Designing a minibinder for a Pasteurellaceae protein

The target is a periplasmic or secreted protein from Pasteurellaceae.

Target sequence: MKLKSLFCLCLALPLMAAANNEAPQNPQNIVSFSAETEKEVPRDLMQVSLYLHEEGNNLKNLNKVIAEKLNKGLTLIKQQPAIEIQSNNRQTQVRYNNKNQKDGWIATAELVLQSKNFSQLSQLIEDLSPLFAIGNIEAALSKEAIVAMEDEMTDSVLAKFQAKATLIQHSLQAKGYRLLDINIDSLNEHYASPMVNHVAMKMAVAEQAAPVQLESGKTRLKAIARGRIELIKE

Starting binder: DDDDDDDDLEFLERRLRHLKRRLLDFVEALLDEDEDDDDDVELEVQEIHEDPRRNSLTIRLVAVRRPDEDD

Predicted starting complex, target first:
Amino acid sequence: MKLKSLFCLCLALPLMAAANNEAPQNPQNIVSFSAETEKEVPRDLMQVSLYLHEEGNNLKNLNKVIAEKLNKGLTLIKQQPAIEIQSNNRQTQVRYNNKNQKDGWIATAELVLQSKNFSQLSQLIEDLSPLFAIGNIEAALSKEAIVAMEDEMTDSVLAKFQAKATLIQHSLQAKGYRLLDINIDSLNEHYASPMVNHVAMKMAVAEQAAPVQLESGKTRLKAIARGRIELIKE
Amino acid sequence: DDDDDDDDLEFLERRLRHLKRRLLDFVEALLDEDEDDDDDVELEVQEIHEDPRRNSLTIRLVAVRRPDEDD
Repeated sequence: MKLKSLFCLCLALPLMAAANNEAPQNPQNIVSFSAETEKEVPRDLMQVSLYLHEEGNNLKNLNKVIAEKLNKGLTLIKQQPAIEIQSNNRQTQVRYNNKNQKDGWIATAELVLQSKNFSQLSQLIEDLSPLFAIGNIEAALSKEAIVAMEDEMTDSVLAKFQAKATLIQHSLQAKGYRLLDINIDSLNEHYASPMVNHVAMKMAVAEQAAPVQLESGKTRLKAIARGRIELIKE
Repeated sequence: DDDDDDDDLEFLERRLRHLKRRLLDFVEALLDEDEDDDDDVELEVQEIHEDPRRNSLTIRLVAVRRPDEDD
């Protein structure tokens, strides 16, 4: 695309910019540095896994029991518009006795739910507890929160990078600088943090009746800008 | 084959698109300042490298002299 411009005789006059001259011409005038920003963000998404586990000798009856419990659970979930079903899995396998002989069937189902409304999901988990075993409860950042925070942090880290370039210029008594390259990394590994399985403990003491507010904690997000500038001394 | 994998890819691409827009705006704003301060040299984008999985972007610049001013 720029090949025409490079073949122009007028562009050939910057011969010192060809070949090795496009590399840093004077390492004493080139400075590599980085800037970073970090922010702790409250996790705004609760995720929970729910399980059914049934065993029996009659596969047809077993599948019927699983389907009835699953459909009843799905009906309760659908009454809560703030709750999203992430996944819904079912599995059936043969059961073996101590002599490795077939003696029945095992049917399992898994639901994974998520919501930004912790109170509604916590209440729904309590309502589902007669039907389902409660598995992992995790807090995470929603995709919307990640994008919104990354936009803000990108602007912040770029402002810090520019400020540091100016500081370096002035500290080294240069008249200006030019940017040679810039890299930006959003080092935001998406952490789903386990919430302590307090729901299972609360079910063991279900006579207390009061729902407990689940705490989500915070995720540390980080952005780094790295680059090189060439100082202009004259 | 998993809907989660497709949603994750779309999400990664959206994140990279946001990053690219902001970094290019920053570079353009910086280049506009340099044009006011240095008439002999024009900076051009040489390369753009993208890594959607890390949400990482690199822009490399090269200085180009105006031929009219070098004669």

Every structure and binding outcome here comes from prediction, not measurement.

What happens with glutamate in place of Phe11, on the binder's helix? The change is predicted to impair binding severely, and the starting design remains the current lead. The phenylalanine ring rests against the target's Lys143, Ile146 and Val147, whereas with glutamate the binder cannot be placed reliably at all. A charged carboxylate is probably a poor cover for this largely greasy patch.

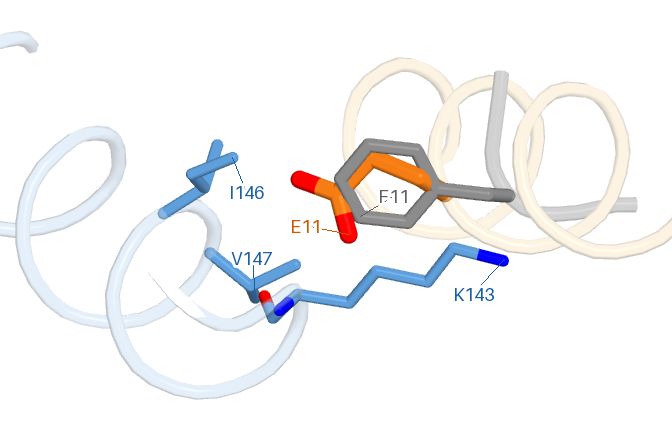
Glutamate (orange) in place of Phe11 (gray), laid onto the earlier design's pose, with target Lys143, Ile146 and Val147 in blue. Throughout, dashed lines are the polar contacts of just the one model drawn; a bond that most other predictions lack is treated as absent in the text.

What about aspartate in place of Phe11, together with phenylalanine in place of Leu57 on the binder's second strand? This pair comes out far behind in the prediction. Leu57 had made backbone hydrogen bonds with the target's Asn183 and Ile184, but now no dependable arrangement emerges. Another acid at position 11 is a plausible cause, although the bulkier strand residue may contribute.

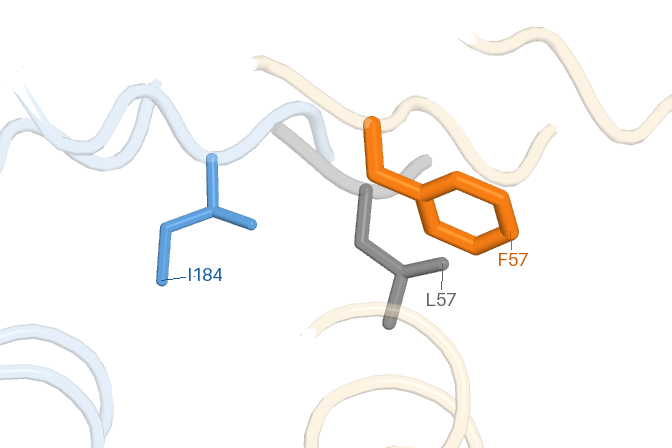
Phenylalanine in place of Leu57, beside target Ile184.

How does methionine in place of Asp71, at the binder's tail, fare? It is predicted to improve binding, and this design becomes the current lead. Neither residue keeps a steady hold on the target, so local contacts do not explain the gain. The binder does shift, bringing its Val41 against target Ala23 and its Val62 against target Glu22, while its Ala63 forms a backbone hydrogen bond with Ala23.

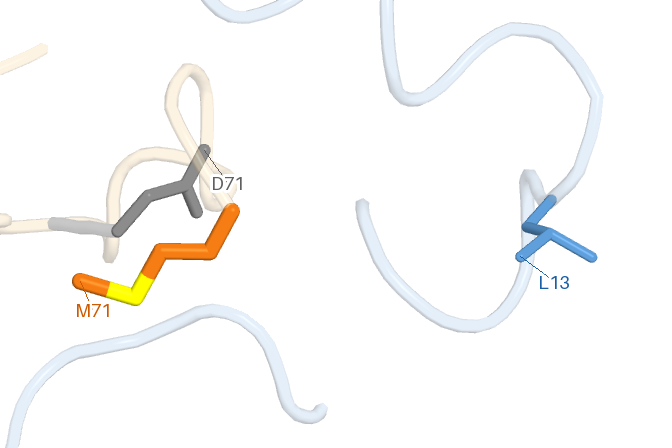
Methionine in place of Asp71, with target Leu13.

Suppose the binder's strands take aspartate in place of Leu43 and aspartate in place of Ser56? Predicted binding falls far below that of the current lead. Asp43 still lies against target Arg178 and adds a salt bridge to it. Asp56 keeps the hydrogen bond to target Asn183 but no longer touches Asp185, and the shifted binder loses the contacts just gained at target Glu22 and Ala23. Repulsion between Asp56 and Asp185 could be responsible, but this round does not separate the changes.

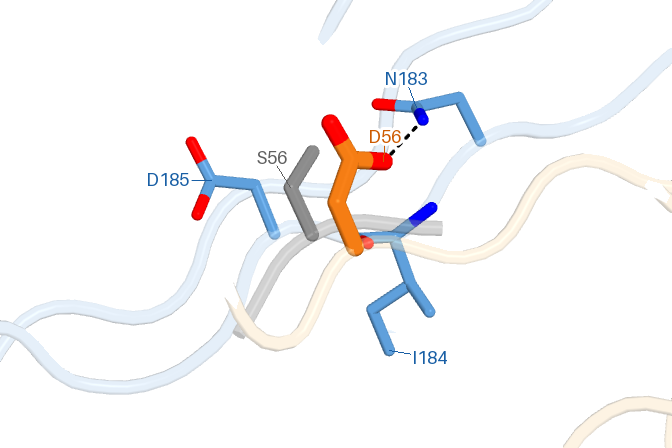
Aspartate in place of Ser56, alongside target Asn183, Ile184 and Asp185.

What follows from phenylalanine in place of Glu42 on the binder's first strand and glutamate in place of Arg65 on its second? The pair is predicted to be tolerated, with no gain, and is not kept. Position 42 has no lasting target contact either way. Glu65 gives up arginine's backbone bond to target Asn21 and its contact with Ala23, and other contacts with that target loop disappear too, which suggests they are dispensable.

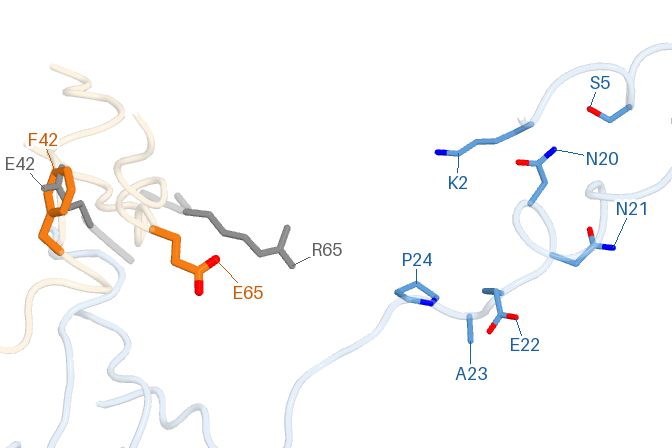
Glutamate in place of Arg65 and phenylalanine in place of Glu42, with target Asn21, Glu22 and Ala23.

Where does histidine in place of the binder's Phe11 leave things? It is predicted to be very damaging. In the current lead, phenylalanine covers target Lys143 and Val147; with histidine, the binder's placement becomes uncertain. An aromatic ring alone is apparently insufficient, perhaps because this one is smaller and much more polar.

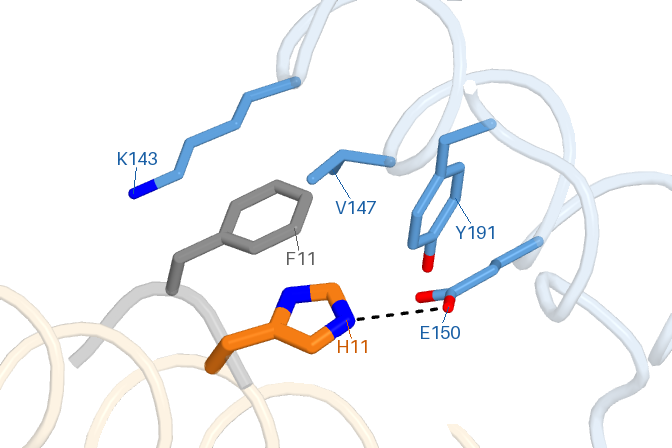
Histidine in place of Phe11, among target Lys143, Val147, Glu150 and Tyr191.

Farther along the binder's helix, what comes of arginine in place of His18 with lysine in place of Arg22? The prediction is about level, so the current lead stands. Arg18 trades histidine's hydrogen bond to target Asp151 for a salt bridge and also touches Val147. Lys22 loses arginine's bridge to Asp151 but keeps the one to target Asp155. This acidic stretch seems to accept more than one arrangement of positive charges.

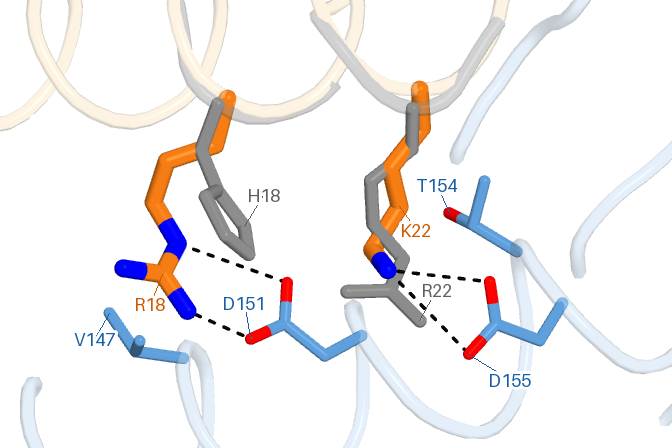
Lysine in place of Arg22 and arginine in place of His18, with target Val147, Asp151, Thr154 and Asp155.

What does leucine in place of Glu13 do on the same helix? It is predicted to diminish binding and is dropped. Neither side chain has a steady target partner, leaving the cause unclear. As the binder shifts, its His18 and Leu43 stop resting against target Asp151 and Arg178, respectively, while new contacts appear, including binder Val27 against target Leu179.

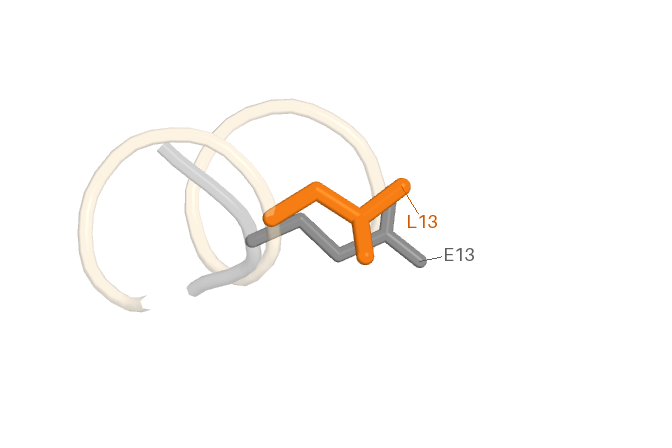
Leucine in place of Glu13, with no target residue near enough to be drawn.

And histidine in place of the binder's Arg22? This design scores below the current lead in the prediction. Histidine still lies against target Asp151 and Thr154, but the salt bridges to Asp151 and Asp155 become hydrogen bonds, and the binder moves, shedding contacts at target Glu22 and Ala23. Being mostly uncharged at neutral pH, histidine probably complements the aspartates less well.

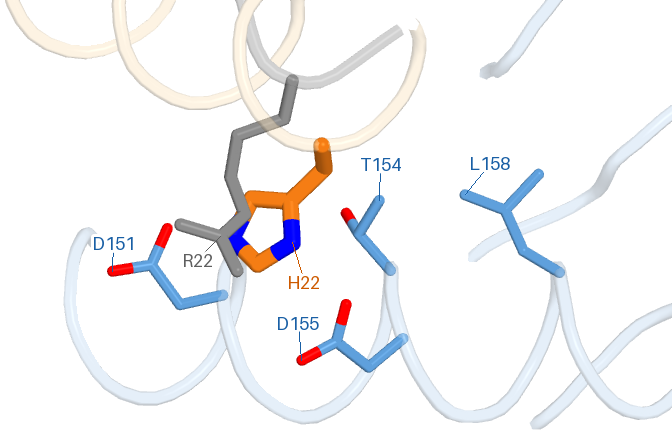
Histidine in place of Arg22, with target Asp151, Thr154, Asp155 and Leu158.

How does the binder respond to tryptophan in place of Phe11 and asparagine in place of Glu42? Predicted binding is essentially unchanged, and neither is carried forward. Tryptophan covers target Lys143 and Val147 as phenylalanine does, while position 42 still lacks a regular partner. Set beside the histidine and glutamate rounds, this suggests that position 11 needs a broad hydrophobic face.

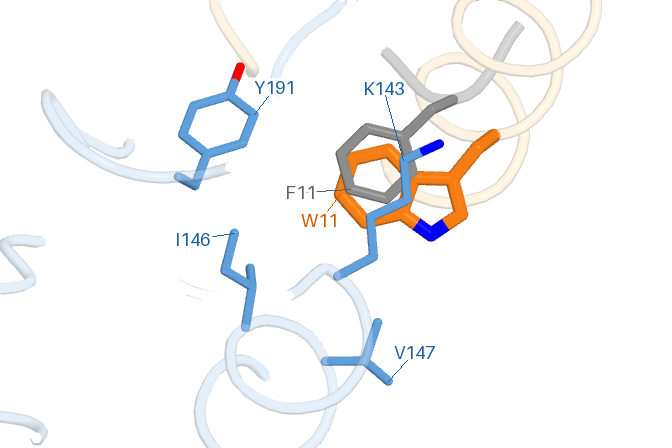
Tryptophan in place of Phe11, with target Lys143, Ile146, Val147 and Tyr191.

What if lysine in place of the binder's Arg22 comes alone? It draws about even in the prediction, leaving the current lead as it is. Lysine retains the contact with target Thr154 and the salt bridge to Asp155, though it lets go of Asp151. Given the histidine result, a positive charge on a long side chain seems to matter more than arginine's particular shape.

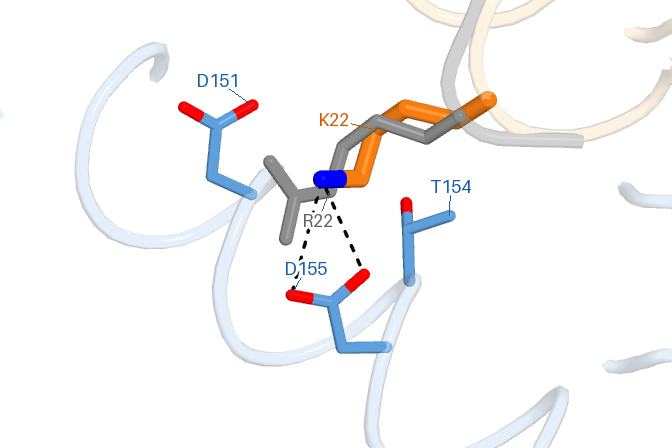
Lysine in place of Arg22, near target Asp151, Thr154 and Asp155.

On the binder's second strand, what is the effect of glutamate in place of Arg60 and glutamate in place of Leu61? Together they are predicted to impair binding. Glu60 still touches target Asp181, now setting acid beside acid. Glu61 preserves the backbone bond to target Leu180 but loses leucine's contact with Leu179, and the binder shifts. Charge repulsion, lost hydrophobic contact or both could account for the decline.

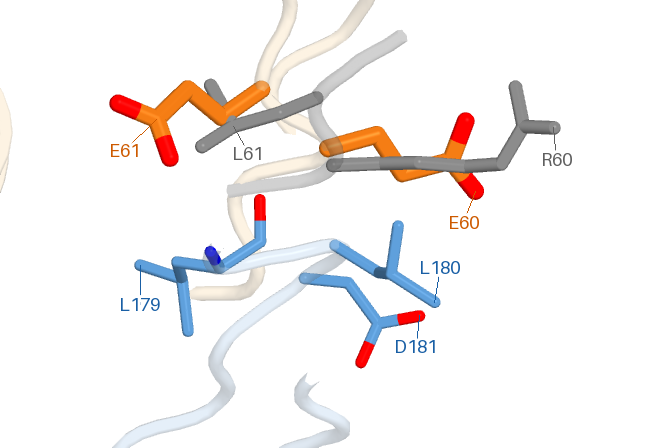
Glutamate in place of both Arg60 and Leu61, alongside target Leu179, Leu180 and Asp181.

Now what of isoleucine in place of Leu30 on the binder's helix, with aspartate in place of Ser56? The design comes out far behind in the prediction and sits differently on the target. Leu30 reaches target Gln162, Tyr177 and Leu179, but isoleucine reaches only Leu179. Asp56 leaves target Asn183 and Asp185 and merely grazes Asn188. Both rounds containing Asp56 fare very poorly, which casts suspicion on it, though neither tests it alone.

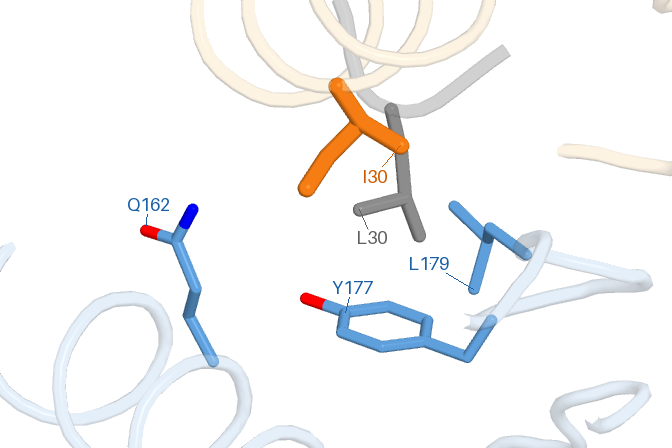
Isoleucine in place of Leu30, with target Gln162, Tyr177 and Leu179.

How does leucine in place of Ile59, on the binder's second strand, compare? It is predicted to be tolerated, without displacing the current lead. The backbone hydrogen bond to target Ile182 persists, and nearby binder Leu61 gains side-by-side contact with target Leu180. The site appears indifferent to the branching of these similarly sized hydrophobic residues.

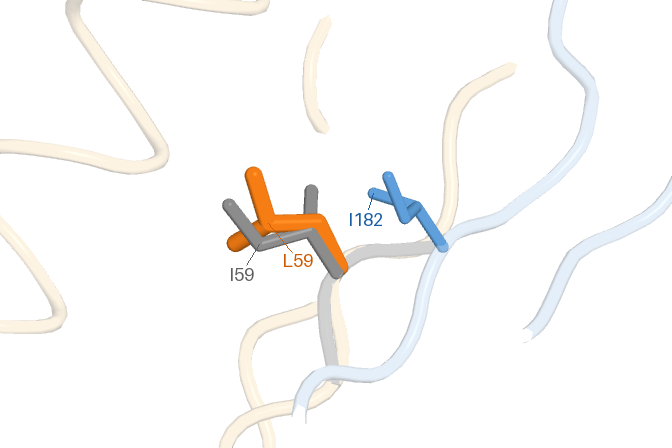
Leucine in place of Ile59, beside target Ile182.

What results when the binder carries asparagine in place of Phe11 and alanine in place of Val62? The combination is predicted to diminish binding sharply. Asparagine only brushes target Lys143 and misses Val147, while Ala62 loses valine's contact with target Glu22 as the binder shifts. A small polar residue at position 11 fits the earlier losses there, but alanine's share is unknown.

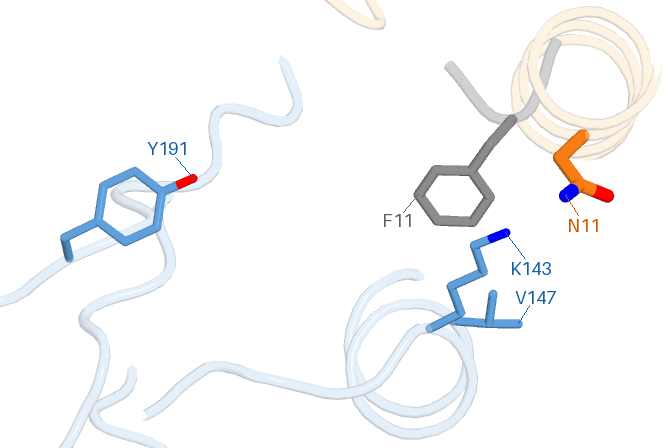
Asparagine in place of Phe11, with target Lys143, Val147 and Tyr191.

What happens with glutamine in place of the binder's Ile59? It scores far below the current lead in the prediction. Isoleucine pairs through its backbone with target Ile182, whereas the glutamine design finds no trustworthy placement. Glutamine has the same backbone groups and leucine is tolerated, so a hydrophobic side chain may be needed to keep this strand in position.

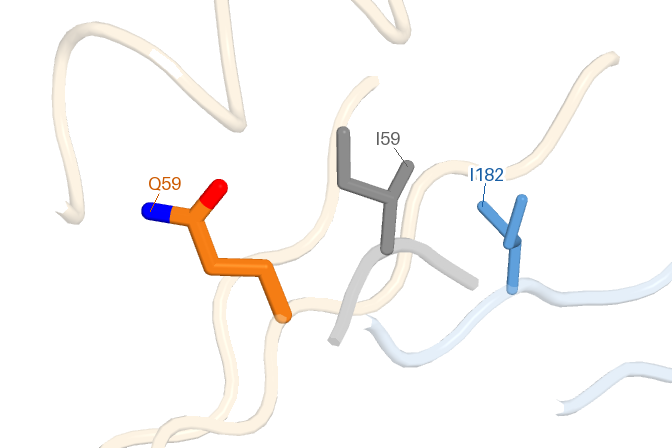
Glutamine in place of Ile59, laid onto the earlier design's pose, beside target Ile182.

And how does the binder fare with lysine in place of Arg22 plus valine in place of Leu57? The pair is predicted to boost binding, and both changes enter the current lead. Lys22 bridges to target Asp151 and Asp155 and touches Thr154, while Val57 keeps leucine's backbone bonds to target Asn183 and Ile184. Since lysine alone is neutral, the gain points to valine, by itself or in concert with lysine. Its unchanged contacts offer no explanation, but valine's preference for strands may steady the pairing.

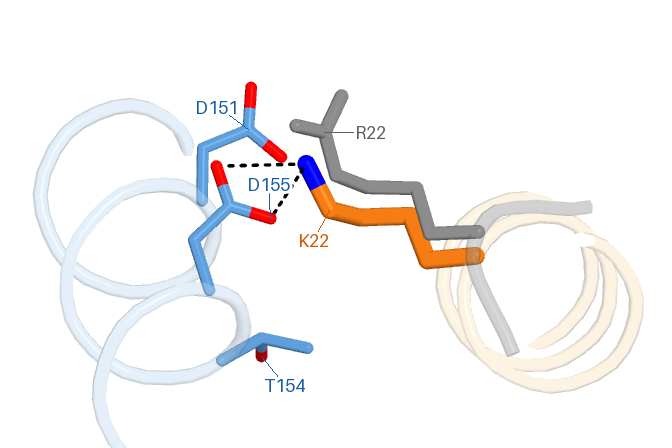
Lysine in place of Arg22, with target Asp151, Thr154 and Asp155.

The best design overall carries Lys22, Val57 and Met71, and comes out far ahead of the start in the prediction: DDDDDDDDLEFLERRLRHLKRKLLDFVEALLDEDEDDDDDVELEVQEIHEDPRRNSVTIRLVAVRRPDEDM

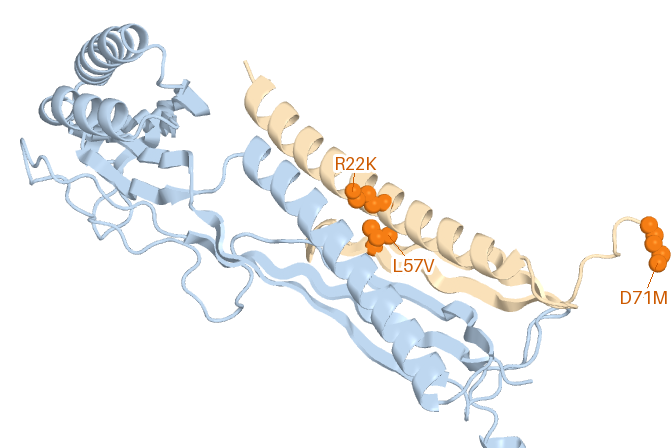
The whole final complex, with the target pale blue, the binder pale orange and side chains that differ from the start as orange spheres.

What, then, does this target want? The predictions favor a binder helix with a large hydrophobic ring at position 11, over target Lys143, Ile146 and Val147, and arginine or lysine at 22, facing target Asp151 and Asp155. The binder's Leu19, Leu23, Phe26 and Leu30 extend the modelled hydrophobic face, though none is varied alone. The predictions also favor a binder strand paired along target Leu180 to Ser186, with valine at 57 (tested alongside Lys22), isoleucine or leucine at 59, and Ser56, Arg60 and Leu61 retained. Methionine at 71 and glutamate at 13 are preferred for reasons their contacts do not reveal.

The predictions argue against acidic or small polar residues at binder position 11, histidine at 22 and glutamine at 59. Less certainly, since those changes come in pairs, they also disfavor acids at 56, 60 and 61, along a target strand that already carries Asp181 and Asp185.